# Side-chain swaps in a minibinder against a MerR family protein

The target is a MerR HTH family regulatory protein from Halobacteriovorax.

Target sequence: MKIGELSKKTGVAASAIRYYEKMELLVPRRGDNGYRDYPIEAVELLNLISLAKDLGLSLNEIKTVAKVLATNNPNGKLRKQLEDKMLELDNQIKVIRKFQKNIRNLLDSNCPL

Starting minibinder: MDLFEELFDKLIERLPGRHARQLRRAERRYRRLFRRPDRDPEDREADRRYLALMGAIAFLILIAVDA

Predicted complex (target, then binder):
């Protein structure tokens, strides 16, 4: 689809779509007539970017992680590397969740601290 | 499917219904793209980049929601 149709489907301004492409957060296809052509996956990718921004994530954070994932082979080696990364981050999340739980328990017990 | 399918399931469980519909659409496109028959090298490379980007963004959203 062309950039105008992509903009309509996503509610994302065409200028923002061009900026995301410049940041390598979109992958255009070569069009038969020299215009940029975007696959249907671009619709869902833009929707995910919008959700991430609503949650306070920056485009630089997205770009950094995407570069790590894109530099890996999509075969079994990439799967293993992604699994290892997920385990590392899951462990960090568990530590933070334990801390939150301890604070919550403290507050529920009516502790003056 | 694998790690990324699990990411979408976890996100859908944690986010409000409006976002769940967005995430289900994204998951369906991810699965179709992952299972798409091989084409010429340019299409395969573009597909690989979209898979990586969708996975990365889903992962970051999960961390942000859990924080």
């Amino acid at each position: 689809m062309k950039i105008g149709e992509l903009s309509k489907k996503t509610g994302v301004a065409a200028s923002a779509i061009r900026y995301y492409e410049k940041m390598e957060l979109l992958v255009p296809r070569r069009g038969d007539n020299g215009y940029r052509d975007y696959p249907i996956e671009a619709v869902e990718l833009l929707n995910l970017i919008s959700l991430a921004k609503d949650l306070g994530l920056s485009l630089n954070e997205i770009k950094t992680v995407a570069k790590v994932l894109a530099t890996n082979n999509p075969n079994g080696k990439l799967r293993k590397q992604l699994e290892d990364k997920m385990l590392e981050l899951d462990n960090q999340i568990k530590v933070i969740r334990k801390f939150q739980k301890n604070i919550r328990n403290l507050l529920d017990s009516n502790c003056p601290l | 499917m694998d790690l990324f399918e699990e990411l979408f399931d976890k996100l859908i469980e944690r986010l409000p219904g409006r976002h769940a519909r967005q995430l289900r659409r994204a998951e369906r496109r991810y699965r179709r793209l992952f299972r798409r028959p091989d084409r010429d090298p340019e299409d395969r490379e573009a597909d690989r980049r979209y898979l990586a980007l969708m996975g990365a963004i889903a992962f970051l959203i999960l961390i942000a929601v859990d924080a």

Nothing here is measured in a lab: all structures and effects on binding are computational predictions.

## 1. Leu23Met

Leu23, in the binder's second helix, only grazes the target's Leu48 and Leu51. In this binder, Leu23Met is predicted to leave binding essentially unchanged. The methionine rests against Leu48, but binder Ala64 loses contact with target Leu57. Trading one greasy side chain for a similar one seems to add little, and the starting design stays.

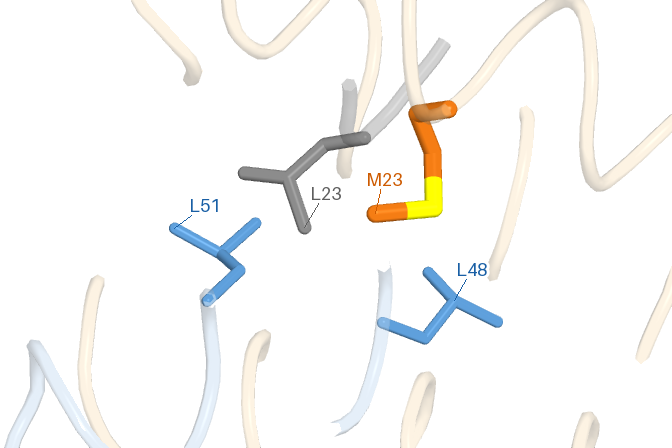
Leu23Met by target Leu48 and Leu51, with the old side chain gray, the new one orange and target residues blue. Here and below, any dashes link polar atoms that lie close in one sampled model; only those that persist from model to model count as bonds in the text.

## 2. Ala26Met and Leu60Tyr

Binder Ala26 lies against target Leu48, while Leu60, in the third helix, nestles among target Leu57, Ile62 and Val65. When both swaps are introduced, predicted binding is greatly weakened. The mutant has no reliable placement on the target, so there are no new contacts to read. Both side chains grow, which suggests crowding, though either could be responsible. Neither is kept.

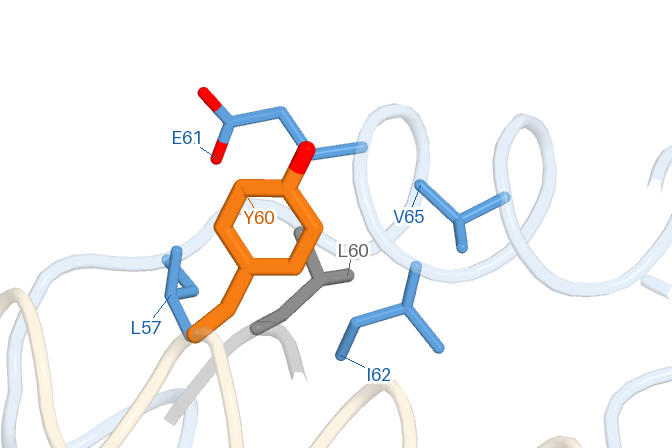
Leu60Tyr laid onto the earlier design's pose, with target Leu57, Glu61, Ile62 and Val65.

## 3. Asp43Trp and Ile61Val

At opposite ends of the binder's third helix, Asp43 brushes target Arg29 and Ile61 sits against target Leu51, Ala52 and Leu55. This mutant's predicted binding is weaker than that of the best design so far, so it is dropped.

The tryptophan leans on Arg29 and the valine keeps isoleucine's partners. Valine may fill that space less well, or removing an acid near an arginine may hurt. The pair can't be separated here.

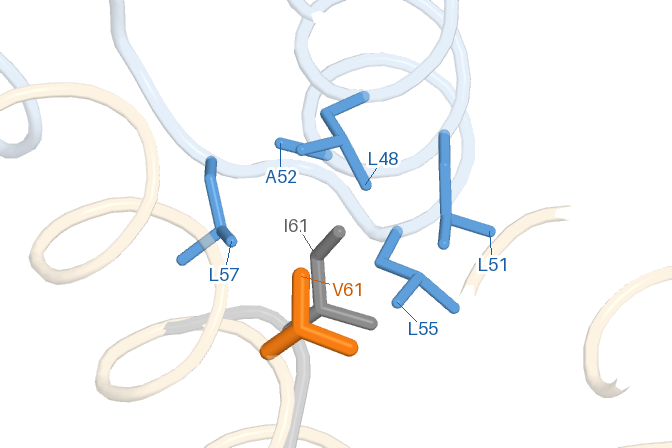
Ile61Val among target Leu48, Leu51, Ala52, Leu55 and Leu57.

## 4. Asp2Ser and His19Arg

Asp2, at the binder's N-terminus, has no lasting contact with the target. His19, in the second helix, touches target Leu51. In this binder, the two swaps are predicted to reduce binding, and they are set aside.

Ser2 stays clear of the target, while Arg19 keeps Leu51 and adds a salt bridge to target Asp54. Those contacts don't explain the decline, but they show that a new salt bridge is no guarantee of improvement.

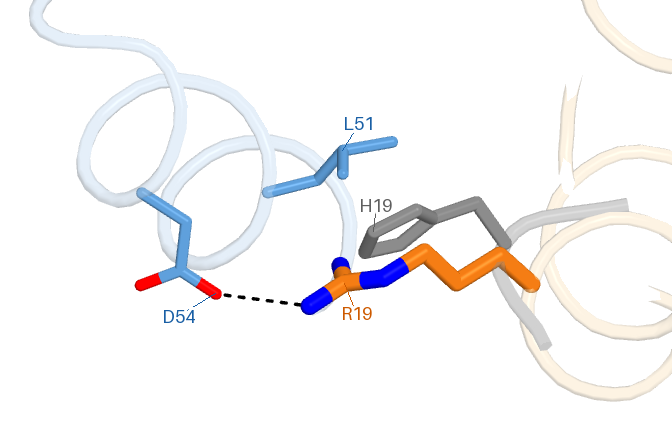
His19Arg with target Leu51 and Asp54.

## 5. Asp2Ser and Arg29Tyr

The same N-terminal swap now comes with one at binder Arg29, which lies along target Ile40 and Glu44. When these go into the best design so far, predicted binding is weakened, so neither stays.

Tyr29 has the same partners as arginine. A rigid ring may fit less well than a flexible chain. However, Asp2Ser appears in both this mutant and the last, and it could be costly by altering how the first helix starts.

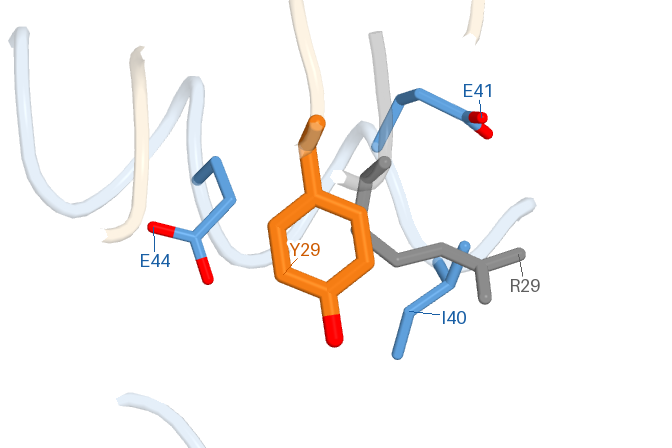
Arg29Tyr with target Ile40, Glu41 and Glu44.

## 6. Ala52Val

Ala52, in the binder's third helix, faces target Leu69 and Ala70. The Ala52Val mutant is expected to bind on par with the best design so far. Valine keeps both partners and reaches target Ala66, but the neighboring binder Leu53 loses that same residue. The packing looks redistributed with no net gain, and alanine stays.

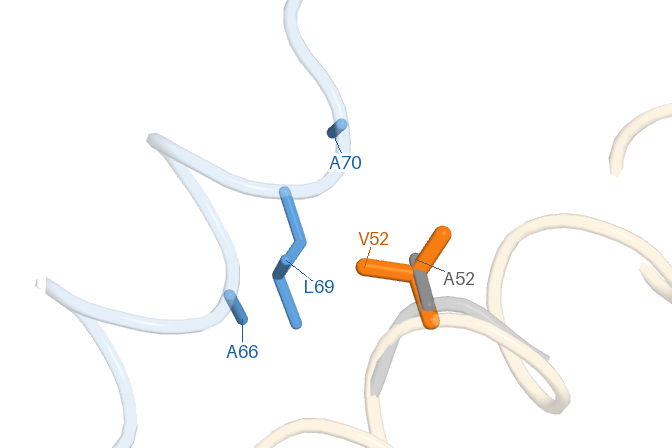
Ala52Val against target Ala66, Leu69 and Ala70.

## 7. Leu33Ile

Leu33, late in the binder's second helix, touches target Glu41. In this binder, Leu33Ile has no appreciable effect on predicted binding. Isoleucine meets the same glutamate, with small contact changes elsewhere. This spot probably cares little about where the side chain branches, and leucine is retained.

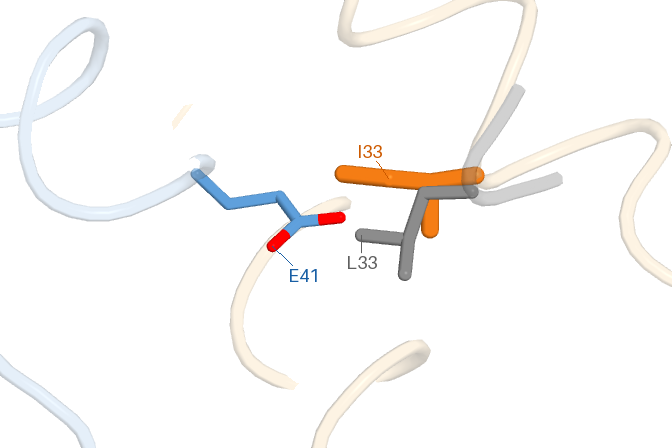
Leu33Ile beside target Glu41.

## 8. His19Leu

Binder His19, the neighbor of target Leu51, is now changed on its own. When His19Leu is introduced, predicted binding is weakened, and the mutant can't be placed on the target with confidence. Leucine against leucine sounds sensible, but histidine's flat shape or polar nitrogens may supply something it lacks. Histidine stays.

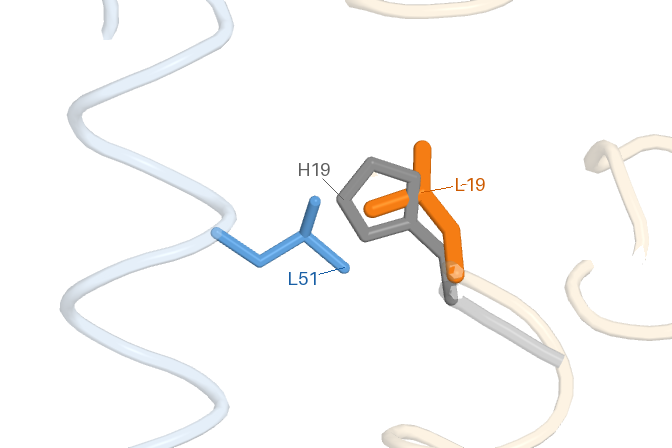
His19Leu laid onto the earlier design's pose, next to target Leu51.

## 9. Ile57Tyr and Ile61Met

These isoleucines sit one turn apart on the binder's third helix. Ile57 is surrounded by target Leu45, Leu48, Ile49 and Ile62, and Ile61 meets target Leu51, Ala52 and Leu55. Predicted binding for this mutant is far weaker than for the best design so far, and it is discarded.

No trustworthy binding arrangement emerges. A large ring with a hydroxyl is plausibly a poor match for the enclosed, oily site at 57, though the methionine may contribute too.

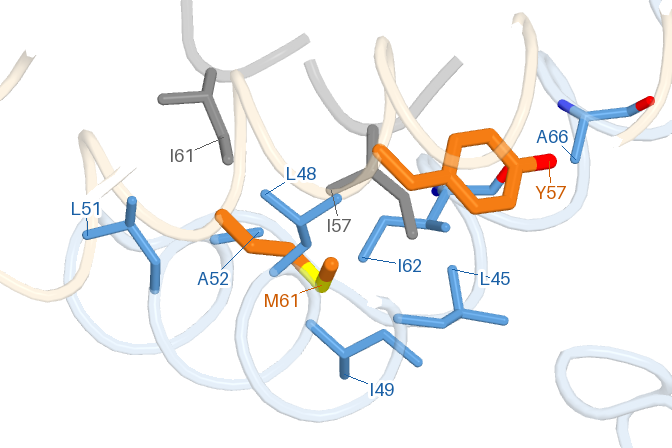
Ile57Tyr and Ile61Met laid onto the earlier design's pose, with target Leu45, Leu48, Ile49, Leu51, Ala52, Ile62 and Ala66.

## 10. Leu7Ile and Met54Phe

Leu7, in the binder's first helix, touches target Met86, and Met54, in the third, touches only target Leu48. In this binder, the pair is predicted to boost binding, and both swaps carry forward as the new best design so far.

Ile7 makes no persistent contact, whereas Phe54 spreads across target Glu41, Glu44, Leu45 and Leu48. The ring probably covers surface that methionine leaves open, including the hydrocarbon stems of the glutamates. That is a likely source of the gain, although neither swap is tested alone.

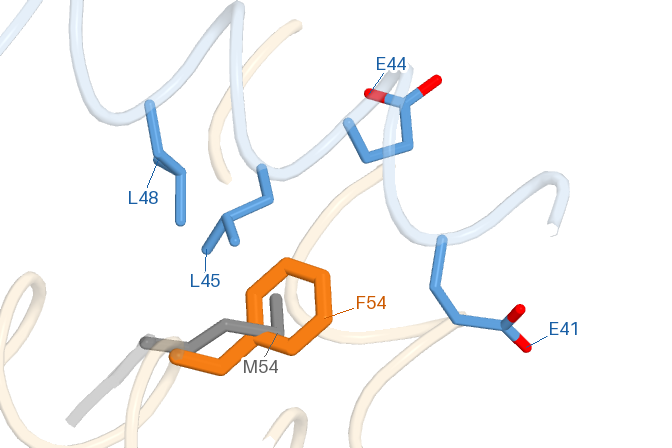
Met54Phe against target Glu41, Glu44, Leu45 and Leu48.

## 11. Gln22Ile

Gln22, in the binder's second helix, makes only glancing contact with target Glu44, Asn47 and Leu51. When Gln22Ile is introduced into the best design so far, predicted binding is improved, and the swap is kept.

Isoleucine settles against target Asn47 and Leu48. Since this is a single change, the credit is clear. Most likely a compact hydrophobic group suits the area around Leu48 better than a loosely engaged amide does.

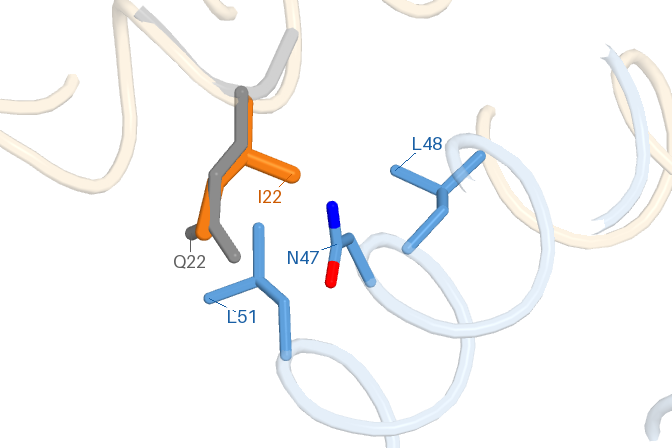
Gln22Ile, with the old binder laid onto the new pose, near target Asn47, Leu48 and Leu51.

## 12. Arg48Leu and Ala56Ile

In the binder's third helix, Arg48 hydrogen-bonds to the backbone of target Ala70, and Ala56 fits against target Val65 and Ala66. This mutant is computed to bind more weakly than the best design so far, so both swaps are dropped.

The binder shifts on the target. Its Leu48 can't make the hydrogen bond and only skims target Gly76, Leu78 and Arg79, while Ile56 meets target Val65, Leu69 and Leu82. Binder Phe4 and Ala52 lose target Leu69, and binder Phe8 loses target Leu48. Extra bulk at 56 may wedge the helix out of position, the lost bond may release it, or both.

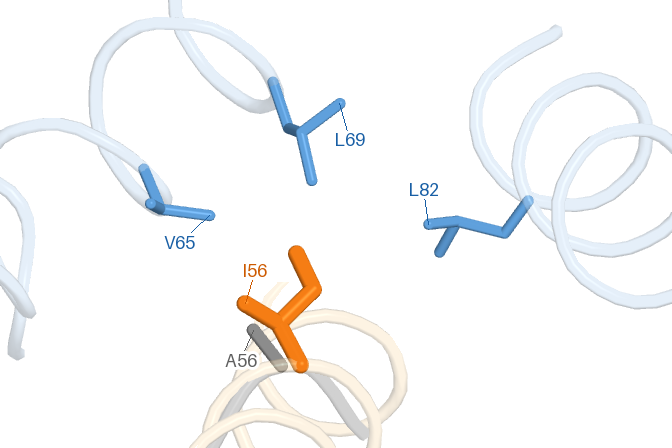
Ala56Ile, with the old binder laid onto the new pose, near target Val65, Leu69 and Leu82.

## 13. Ile22Val and Leu60Trp

Binder Ile22 touches target Asn47 and Leu48, and binder Leu60 now contacts target Leu57, Glu61, Ile62 and Val65. In this binder, these swaps reduce predicted binding and are not kept.

Val22 retains both partners. Trp60 gains a hydrogen bond to Glu61 but loses Ile62, and binder Ile61 comes away from target Leu55. Together with the tyrosine mutant, this suggests that big rings fit poorly at 60, though each comes with a second swap.

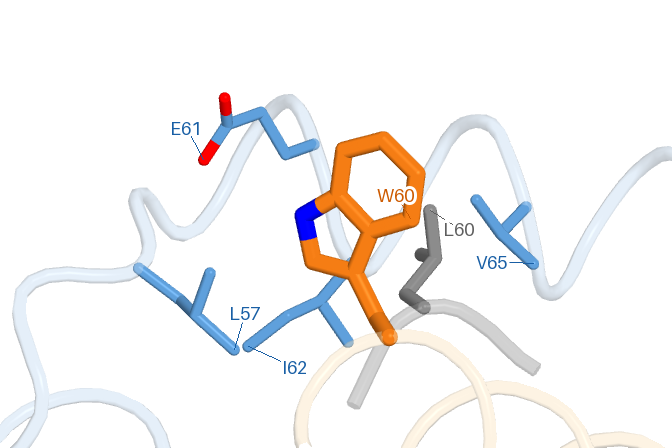
Leu60Trp with target Leu57, Glu61, Ile62 and Val65.

## 14. Arg49Leu

Arg49, in the binder's third helix, rests on Val27 in a target loop. When Arg49Leu is introduced, predicted binding is left essentially unchanged. Leucine touches the same valine, so arginine's hydrocarbon stem probably matters more here than its charge. The best design so far keeps arginine.

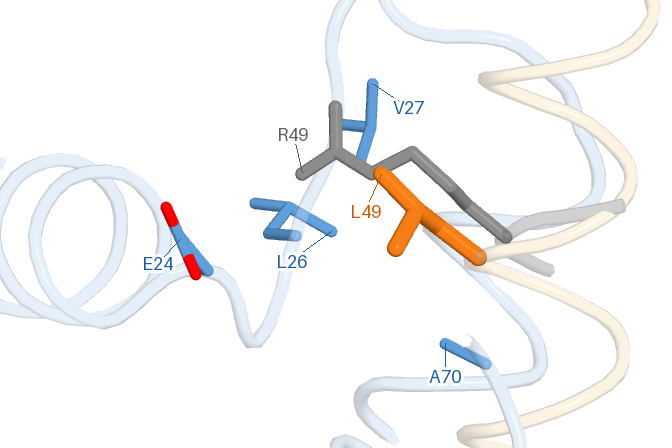
Arg49Leu near target Glu24, Leu26, Val27 and Ala70.

## 15. His19Met

Binder His19, still against target Leu51, now gets a flexible, nonpolar replacement. The His19Met mutant's expected binding is far weaker than that of the best design so far, and it is rejected.

Methionine still touches Leu51, and binder Phe8 loses target Leu48, which hardly accounts for so large a drop. Mutants with arginine, leucine and methionine here all fall behind, so something specific to histidine, perhaps its compact polar ring, seems to matter.

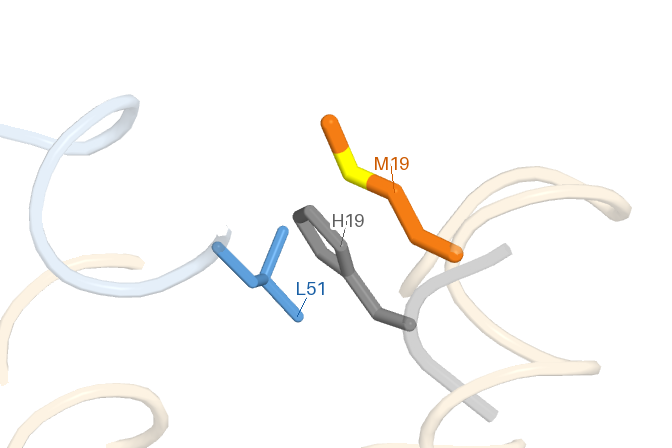
His19Met next to target Leu51.

## 16. Glu13Arg and Arg14Lys

In the binder's first helix, Glu13 forms a salt bridge with target Arg97, while Arg14 has no regular partner on the target. In this binder, the two swaps make no real difference to predicted binding. Neither new residue holds a contact, so the bridge is gone at no apparent cost, perhaps because exposed charges are well satisfied by water. The swaps are not carried forward.

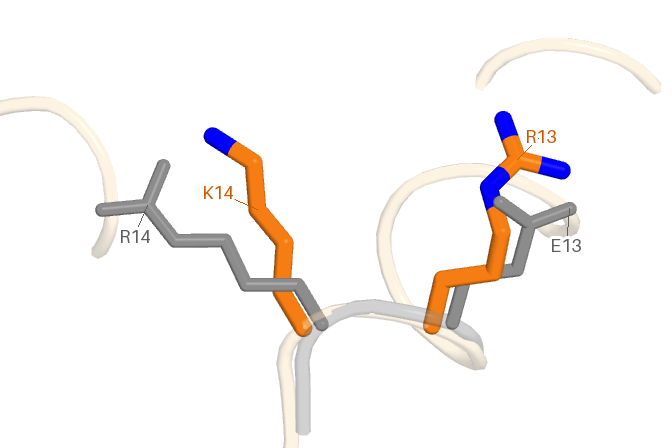
Glu13Arg and Arg14Lys, with the old binder laid onto the new pose and no target residue close enough to draw.

## 17. Lys10Glu and Ala26Gly

Binder Lys10 lies against target Met86 and Asp90, forming a salt bridge with the latter, and binder Ala26 touches target Leu48. When both swaps go into the best design so far, predicted binding stays about the same, and neither is adopted.

Glu10 disengages and Gly26 hardly reaches Leu48, while binder Phe59 picks up target Leu89. Another first-helix salt bridge looks dispensable, and position 26 seems to tolerate shrinking, though offsetting effects are possible.

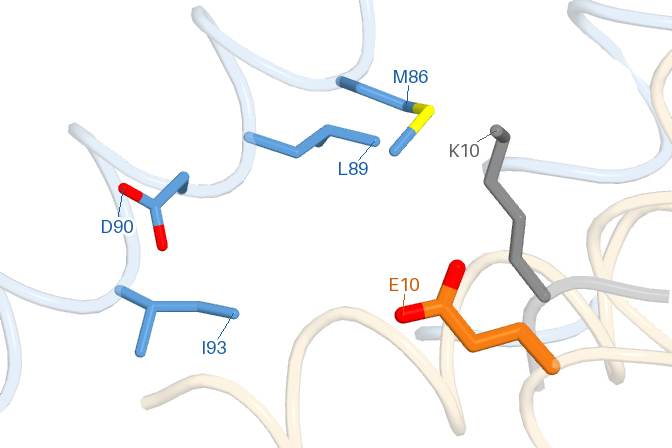
Lys10Glu near target Met86, Leu89, Asp90 and Ile93.

## 18. Arg29Met and Leu62Gln

Binder Arg29 now lies across target Ile40, Glu41 and Glu44, with a salt bridge to Glu41. Leu62, near the end of the binder's third helix, touches target Leu89. This mutant is predicted to bind more strongly than the best design so far, and both swaps are kept.

Met29 retains all three neighbors without the bridge, and Gln62 has no sustained target contact. Binder Arg18 gains a salt bridge to target Asp54, and binder Ile22 reaches target Leu51, though binder Phe54 loses target Glu41. Position 29 may want a flexible chain more than a charge, which would also fit the tyrosine result. Still, either swap could be behind the gain.

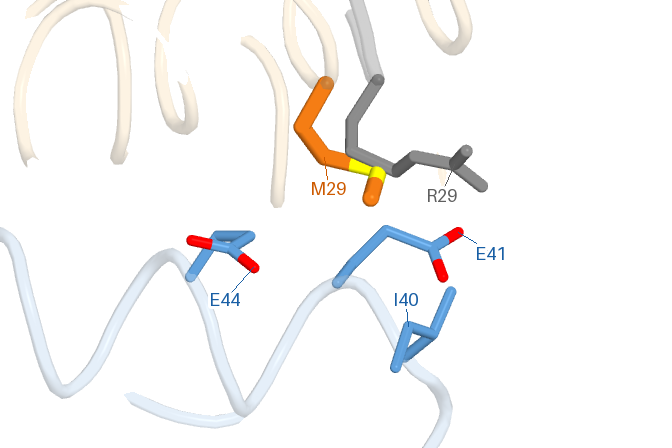
Arg29Met across target Ile40, Glu41 and Glu44.

## What this target wants from a binder

The best design overall combines Leu7Ile, Gln22Ile, Arg29Met, Met54Phe and Leu62Gln. Its modelled interface is confident, and its predicted binding is far better than the starting design's.

Final sequence: MDLFEEIFDKLIERLPGRHARILRRAERMYRRLFRRPDRDPEDREADRRYLALFGAIAFLIQIAVDA

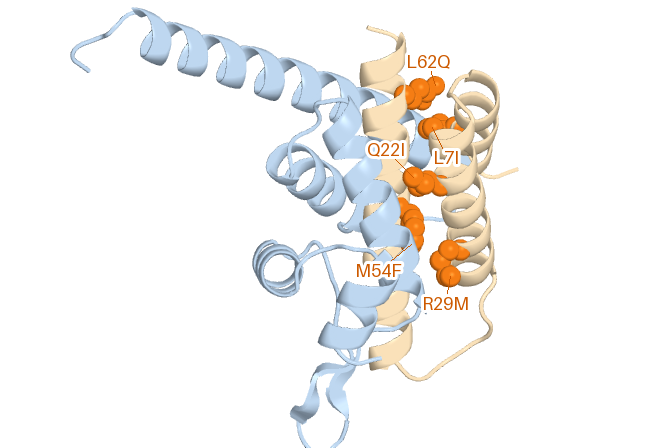
The final complex, with the target pale blue, the binder pale orange and side chains that differ from the start as orange spheres.

The predictions favor a hydrophobic face on the binder's third helix. Tyr50 packs around target Pro39, Ala42 and Leu45 and hydrogen-bonds to the backbone of target Val27. Binder Leu53, Ile57, Leu60 and Ile61 supply medium aliphatic side chains to a surface that includes target Leu45, Leu48, Leu51, Leu55, Ile62 and Val65. Tyr50 and Leu53 are never varied, so their importance is inferred from contacts. The better designs have phenylalanine at 54, over target Glu44, Leu45 and Leu48, and keep a small alanine at 56.

On the binder's second helix, the predictions favor isoleucine at 22 near target Leu48, histidine at 19 against target Leu51 and, less certainly, methionine at 29. Binder positions 23, 33, 49 and 52 accept the modest hydrophobic swaps tried, without benefit.

The predictions argue against replacing His19 and, on the evidence of paired swaps, against large rings at 57 or 60, extra bulk at 26 or 56, and changing Ile61. Salt bridges at the edges are an unreliable guide: what this target appears to reward is close hydrophobic packing without crowding.